Substitutions in a minibinder against a GatB/YqeY domain-containing protein

The starting design was a 63-residue minibinder modelled against a GatB/YqeY domain-containing protein from Breoghania sp.

Target sequence: MRTRLNAALAEAVENQDKRRAATLRLMLAAINDRADSIRTQGRDGLSTEEILEILHKMVQQREISAAEYENSGQIDLAQQERDEASIILEFLPKQLDEADTEAACQAVVDELGCKGLRDMGRTMAVLRERYEGQMDFTRASCVVKSLLH

Starting design: MEYTPRQKEIIRYGIFLAKEEMPEIESKELSKKFYKFLEKRPERISGDPEEMEELVKEFLEEQ

Co-folded model of the target and the binder:
């Protein structure tokens, strides 16, 4: 991941894409900060999952900020936050929309042979394992509950 | 100190830049020095990476 981000940063700088370059620098800084914290705890480097968690939190913060700007009528600032979030999302696994989420839930239910709400926990555990960082699990739980009704 | 989430991101960027320029200083010590530098200049923490780059240059000149 870090090599990919550095290559993207070099390209953004070459293309004079100021917003993209700034966003990539913030992503690298956040990753490096977490890596330093983990090193003081005796661990070597970040896992891919830890890096994706950092980037997902950065996206979530921008979505919160965009909503706040929109509610105060600052539409240009809201759009700037959304543009930054879009850049970060390029480096995350594809986020499932509602239709893809429903399809994934149905597929897991079918694969596991789940038949009732007693299977809810097992179904959600598989979904979390497979779609970490890609899916809203609160929404997915509602979908699974409906499927197992 | 109560920084906004955007300010926290920008400060982490500033610390990252400072660590690249002064790798000989222990990271925890450098961060403490940088936060003390920023406490005197709260109006300079604008959320813009270019402005933070200028702040880092000023910080390094004082070191």
């Amino acid at each position: 991941m870090r090599t990919r981000l550095n290559a993207a940063l070099a390209e953004a700088v070459e293309n004079q894409d100021k917003r993209r370059a700034a966003t990539l620098r913030l992503m690298l800084a956040a990753i490096n900060d977490r890596a330093d914290s983990i090193r003081t705890q005796g661990r070597d480097g970040l896992s891919t999952e830890e890096i994706l968690e950092i980037l997902h939190k950065m996206v979530q913060q921008r979505e919160i900020s965009a909503a706040e700007y929109e509610n105060s009528g600052q539409i240009d600032l809201a759009q700037q936050e959304r543009d930054e979030a879009s850049i970060i999302l390029e480096f995350l696994p594809k986020q499932l929309d509602e239709a893809d989420t429903e399809a994934a839930c149905q597929a897991v239910v079918d694969e596991l042979g789940c038949k009732g709400l007693r299977d809810m926990g097992r179904t959600m555990a598989v979904l979390r394992e497979r779609y970490e960082g890609q899916m809203d699990f609160t929404r997915a739980s509602c979908v699974v509950k409906s499927l197992l009704h | 100190m109560e920084y906004t989430p955007r300010q926290k991101e920008i400060i982490r960027y500033g610390i990252f830049l400072a660590k690249e320029e002064m790798p000989e200083i222990e990271s925890k010590e450098l961060s403490k020095k940088f936060y003390k530098f920023l406490e005197k200049r709260p109006e300079r923490i604008s959320g813009d990476p270019e402005e933070m780059e200028e702040l880092v240059k000023e910080f390094l000149e004082e070191q």

The binder lay against a helical site, mostly through its first helix. Its Tyr13 packed against target Arg25, Leu26 and Ala29, its Phe16 against Ala29 and Asn32, and its Pro5 against Gln61. Salt bridges joined binder Arg6 to target Glu84, Glu9 to Arg62, Arg12 to Asp33 and Lys19 to Asp36, although Arg6 also sat near the target's positive Arg62. From the binder's third helix, Pro49 rested on target Ala22 and Glu50 paired with target Lys18.

All structures and effects here came from computation, not from experiment. Each candidate was built on, and compared with, the best design so far, called the incumbent.

1. With R6G, E50D and E53P, the candidate was predicted to bind more weakly. Glycine at binder position 6 gave up the salt bridge to target Glu84. The binder's shorter Asp50 paired with target Arg25 instead of Lys18, while its Pro53 lost a slight contact with Arg25. Glycine and proline both tend to destabilize helices, which may have added to the cost.

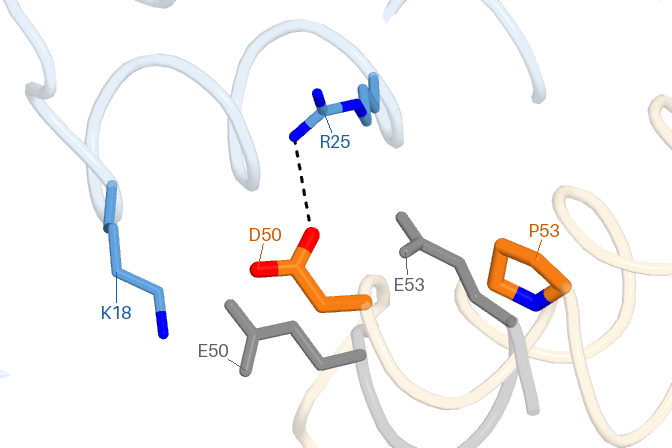
E50D and E53P near target Lys18 and Arg25, with old side chains gray, new ones orange and target residues blue. In every panel, a dashed line is a polar contact in that particular model; the text goes by what most predictions agree on, which may be fewer bonds.

2. R6K, E9K and I10F gave a candidate predicted to bind far more weakly. It had no reliable pose from which to read contacts. Binder Glu9 had paired with target Arg62, so a lysine there plausibly turned attraction into repulsion, though the other substitutions may have contributed.

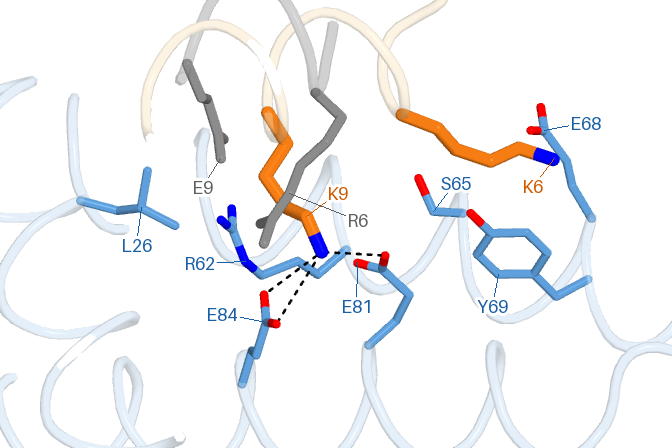
E9K and R6K with target residues including Arg62, Glu81 and Glu84.

3. The candidate carrying P5A, R6M and E50S was also predicted to bind far more weakly, and could not be placed with confidence. Neutral methionine and serine could not replace the binder's salt bridges to target Glu84 and Lys18, and alanine offered target Gln61 less surface than proline had.

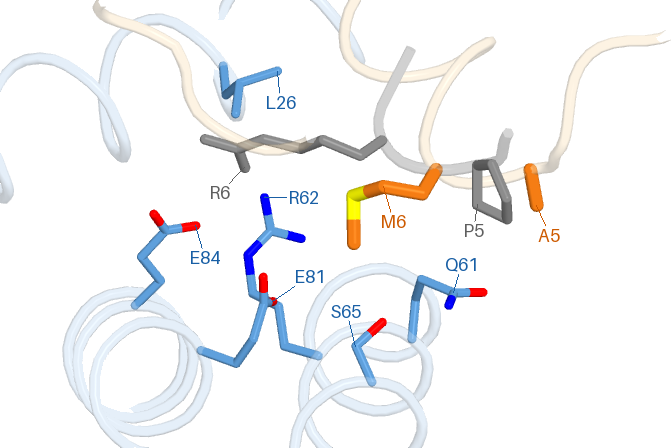
R6M and P5A with target residues including Gln61, Arg62 and Glu84.

4. Y13R with K19R was predicted to bind far more weakly. No dependable pose emerged. Binder position 19 kept its charge, so the likelier cause was position 13, where a ring lying on target Arg25, Leu26 and Ala29 became a positive side chain facing Arg25.

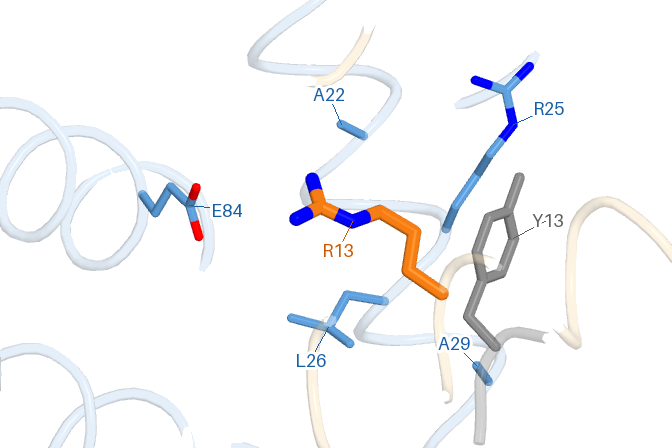
Y13R with target Ala22, Arg25, Leu26, Ala29 and Glu84.

5. For P5G, R6F and I10F, the prediction was much weaker binding. The placement was again uncertain. The binder's first helix lost the proline that met target Gln61 and the charge that met Glu84, and gained a bulky ring where its Ile10 had only grazed target Leu26.

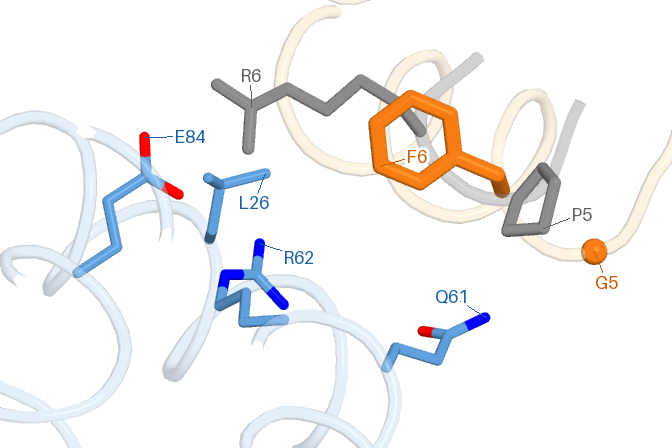
R6F and P5G with target Leu26, Gln61, Arg62 and Glu84.

6. Combining E9R, I10M and F16Y gave a candidate predicted to bind more weakly. Its pose was unreliable, but reversing the binder's charge opposite target Arg62 was again a plausible cause. Nothing separated out the effects of the methionine or tyrosine.

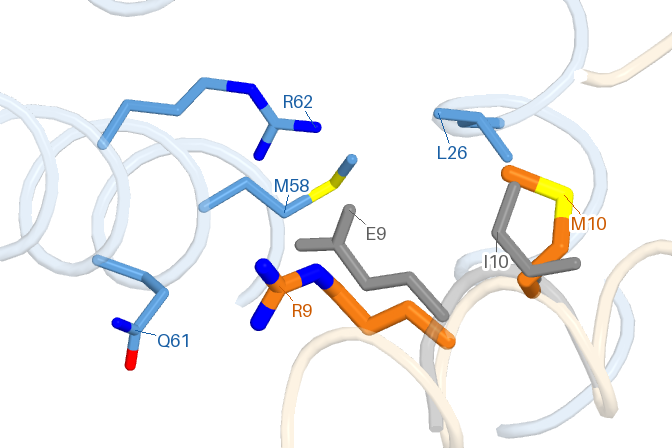
E9R and I10M, laid onto the incumbent's pose, with target Leu26, Met58, Gln61 and Arg62.

7. R12L and S31K left predicted binding about unchanged. Binder Leu12 lost the arginine's salt bridge to target Asp33 but packed against Asp33 and Ala29, while binder Tyr13 came off Ala29. On the binder's second helix, Lys31 paired with target Asp33 and Asp36, which Ser31 had not steadily touched. Gains and losses may have cancelled, and the starting design remained the incumbent.

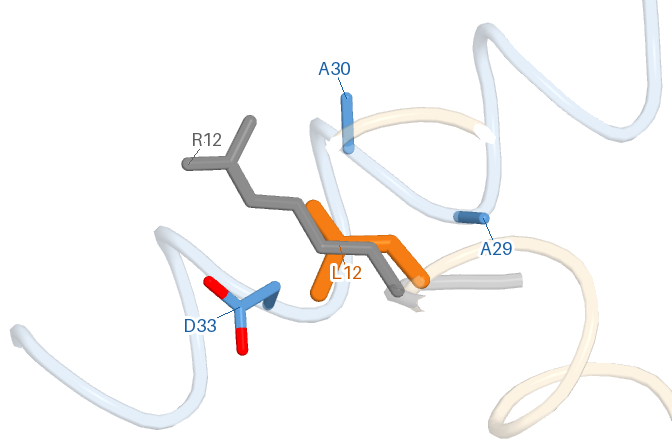
R12L with target Ala29, Ala30 and Asp33.

8. With P5Y and R12L, the candidate was predicted to bind more tightly and became the incumbent. Binder Pro5 had met only target Gln61, whereas Tyr5 covered Gln61, Arg62 and Ser65 and hydrogen-bonded to Glu81. The binder's Arg6 also gained a salt bridge to Glu81, its Leu12 packed on target Asp33, and its Tyr13 left target Leu26. Since R12L had also appeared in the neutral candidate 7, the tyrosine's longer reach seemed the likelier source of the gain, though it was not tested alone.

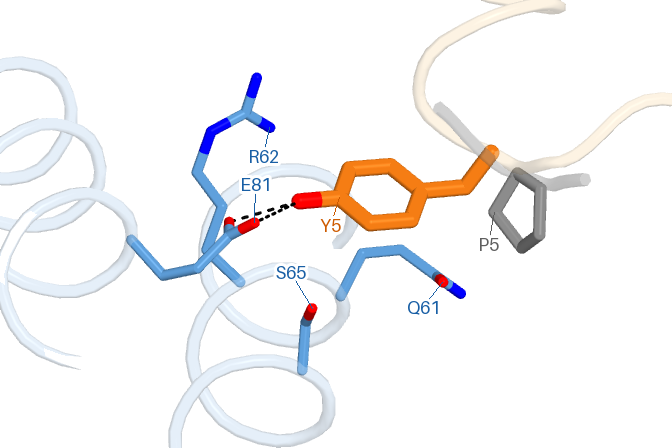
P5Y with target Gln61, Arg62, Ser65 and Glu81.

9. L12F and Y13K were together predicted to bind far more weakly. No trustworthy pose remained. Binder Tyr13 had packed on target Arg25 and Ala29 and hydrogen-bonded to Arg25, so lysine probably suited this spot as poorly as arginine had. Phenylalanine may also have been too bulky beside target Asp33.

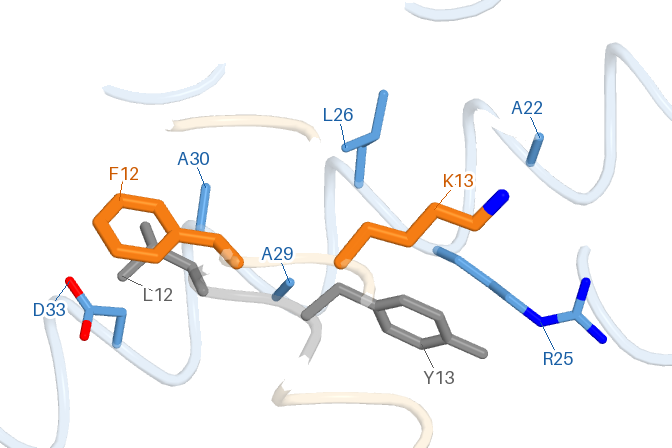
Y13K and L12F with target residues including Arg25, Ala29 and Asp33.

10. Much weaker binding was predicted for R6Y with E50D. Binder Arg6 had paired with target Glu81 and Glu84, whereas Tyr6 found no lasting partner. The pose shifted, and binder Tyr5 lost target Arg62, Ser65 and Glu81. A salt bridge from binder Asp50 to target Lys18, and extra packing by the binder's Tyr13 and Phe16, apparently did not compensate.

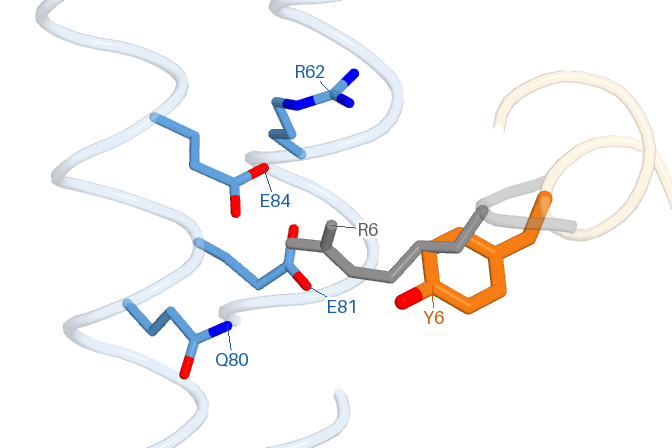
R6Y with target Arg62, Gln80, Glu81 and Glu84.

11. The candidate with F16Y, S27N and S31K was predicted to bind more tightly, and all three were carried forward. Binder Phe16 had packed on target Asn32, while Tyr16 lay across Arg25, Leu28 and Ala29. Binder Asn27 hydrogen-bonded to target Asp36, which serine had only brushed, and binder Lys31 paired with Asp33 and Asp36. The binder's Tyr13 regained target Leu26, and its Tyr5 traded Arg62, Ser65 and Glu81 for Lys57. Both the broader ring packing and the partners for the aspartates could have helped.

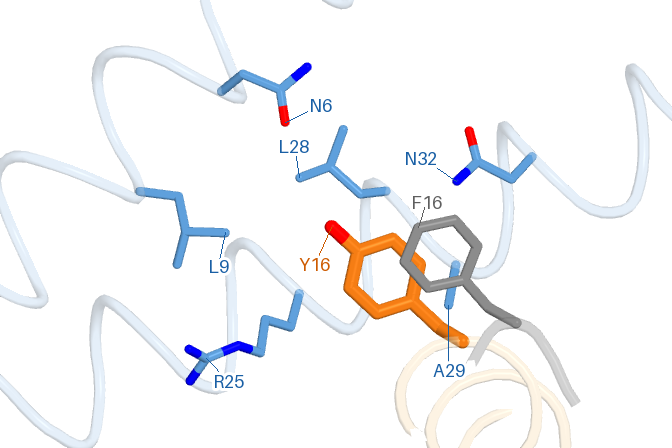
F16Y with target residues including Arg25, Leu28, Ala29 and Asn32.

12. I10V with K31L was predicted to bind more weakly. Binder Val10 grazed target Leu26 just as isoleucine had, but binder Leu31 lost the salt bridges to target Asp33 and Asp36, the more evident cost. The pose also shifted: binder Tyr5 returned from target Lys57 to Arg62 and Glu81, and binder Tyr16 left target Leu28.

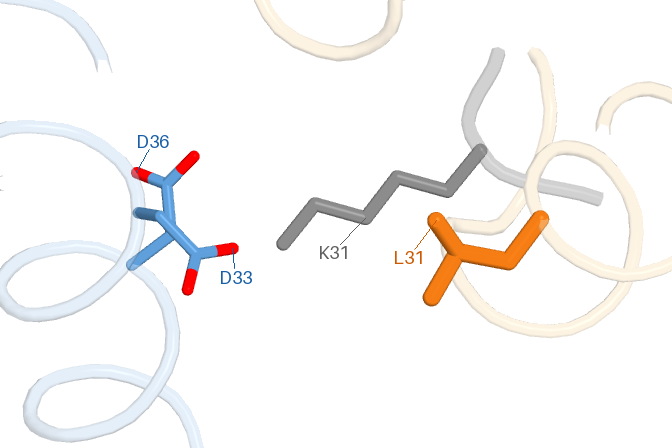
K31L with target Asp33 and Asp36.

13. E9G, L12M and L17V produced a candidate predicted to bind far more weakly. Binder Gly9 lost glutamate's salt bridge to target Arg62 and most of its contact with Leu26, probably the main damage. The binder's Met12 added packing on target Ala30, while its Val17 lost a faint touch on Arg25 and its Tyr5 left Lys57.

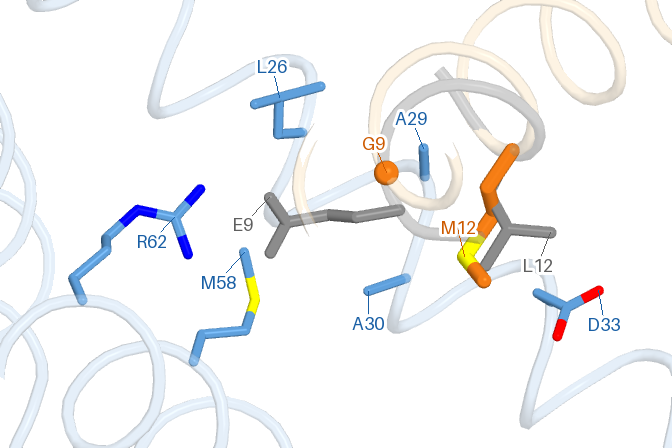
L12M and E9G with target residues including Leu26, Ala30, Asp33 and Arg62.

14. Pairing I10E with K31L was predicted to weaken binding greatly. Binder position 31 again lost target Asp33 and Asp36, although binder Glu50 paired with target Lys18. This candidate differed from candidate 12 only at position 10, so glutamate appeared less suitable there than valine. Both merely skimmed target Leu26, and the contacts did not explain the difference.

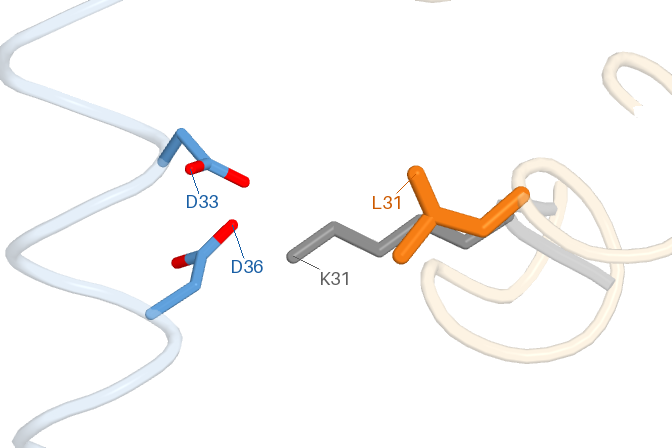
K31L beside target Asp33 and Asp36.

15. With Y5F, R6M and Y13R, the candidate was predicted to bind far more weakly. It had no credible pose. The binder lost the charge facing target Glu84 and the ring on Arg25 and Leu26, so little could be learned about removing the hydroxyl from its Tyr5.

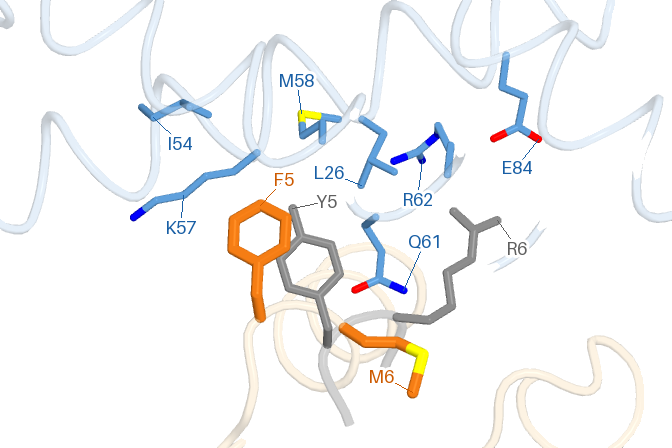
Y5F and R6M with target residues including Lys57, Gln61, Arg62 and Glu84.

16. The prediction for E9I and K31F was far weaker binding. The candidate could not be positioned reliably. Hydrophobic side chains had replaced the binder's charged partners for target Arg62 and for Asp33 and Asp36, presumably loosening both ends of the site.

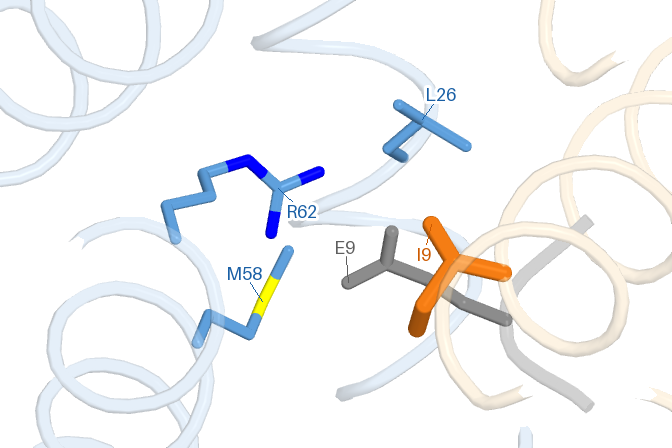
E9I with target Leu26, Met58 and Arg62.

17. L12R, A18L and K31A gave a candidate predicted to bind more weakly. Binder Arg12 packed on target Ala29, Ala30 and Asp33 without recovering its original salt bridge, and binder Leu18, like the alanine before it, made no steady contact. The binder's Ala31 lost both target aspartates, and its Asn27 lost the hydrogen bond to Asp36. Salt bridges gained from binder Lys19 to target Asp36 and from binder Glu53 to target Arg25 seemingly fell short of replacing them.

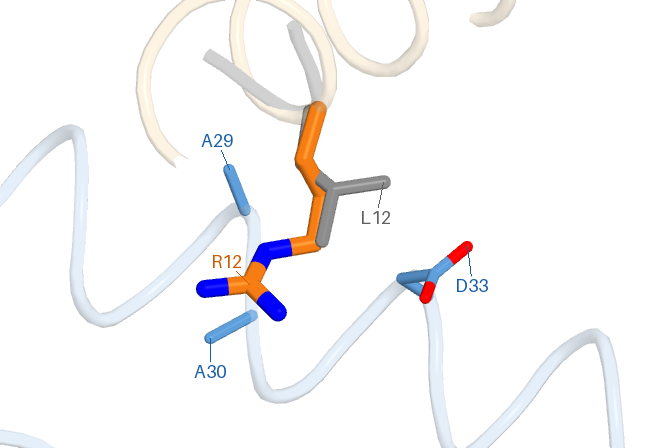
L12R with target Ala29, Ala30 and Asp33.

18. With E26D and D48N, the candidate was predicted to bind more tightly and became the incumbent. Both positions lay in binder loops and had no steady contact with the target before or after, so the contacts did not account for the gain. An effect on loop shape or overall charge was possible.

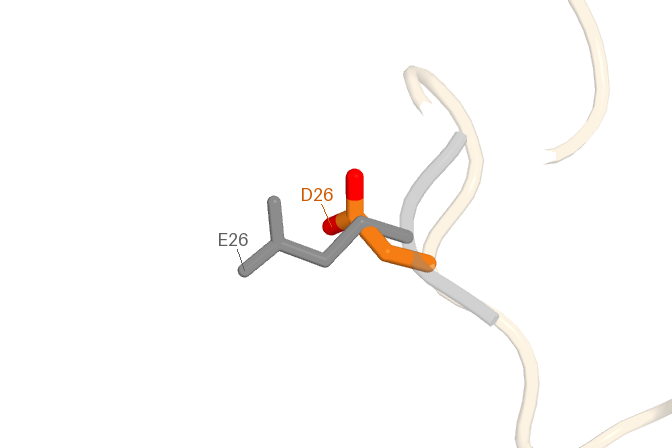
E26D, with no target residue close enough to be drawn.

Candidate 18 was the best design overall, carrying P5Y, R12L, F16Y, E26D, S27N, S31K and D48N. It had a confidently modelled interface and was predicted to bind far more tightly than the starting design.

Final design: MEYTYRQKEIILYGIYLAKEEMPEIDNKELKKKFYKFLEKRPERISGNPEEMEELVKEFLEEQ

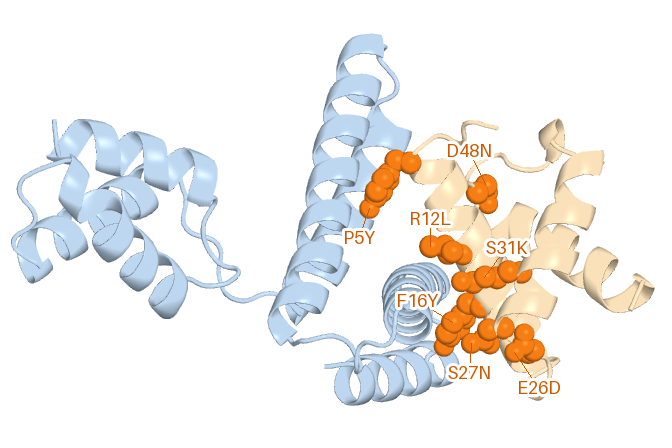
The final complex, with the target pale blue, the binder pale orange and side chains that differ from the start as orange spheres.

The predictions favored tyrosines along the binder's first helix: Tyr5 on target Lys57 and Gln61, Tyr13 on Ala22, Arg25 and Leu26, and Tyr16 on Arg25, Leu28 and Ala29. Binder Leu12 covered target Ala29 and Asp33, and binder Pro49 rested on Ala22. Around this packing, they favored complementary polar groups on the binder: Arg6 for target Glu84, Glu9 for Arg62, Lys31 for Asp33 and Asp36, and Asn27 as a hydrogen-bond partner for Asp36.

They disfavored replacing binder Arg6, removing or reversing the charge of Glu9, putting a positive side chain in place of Tyr13, or exchanging Lys31 for a nonpolar residue. Because substitutions always came in groups, these preferences were inferred from recurring patterns and not from single changes.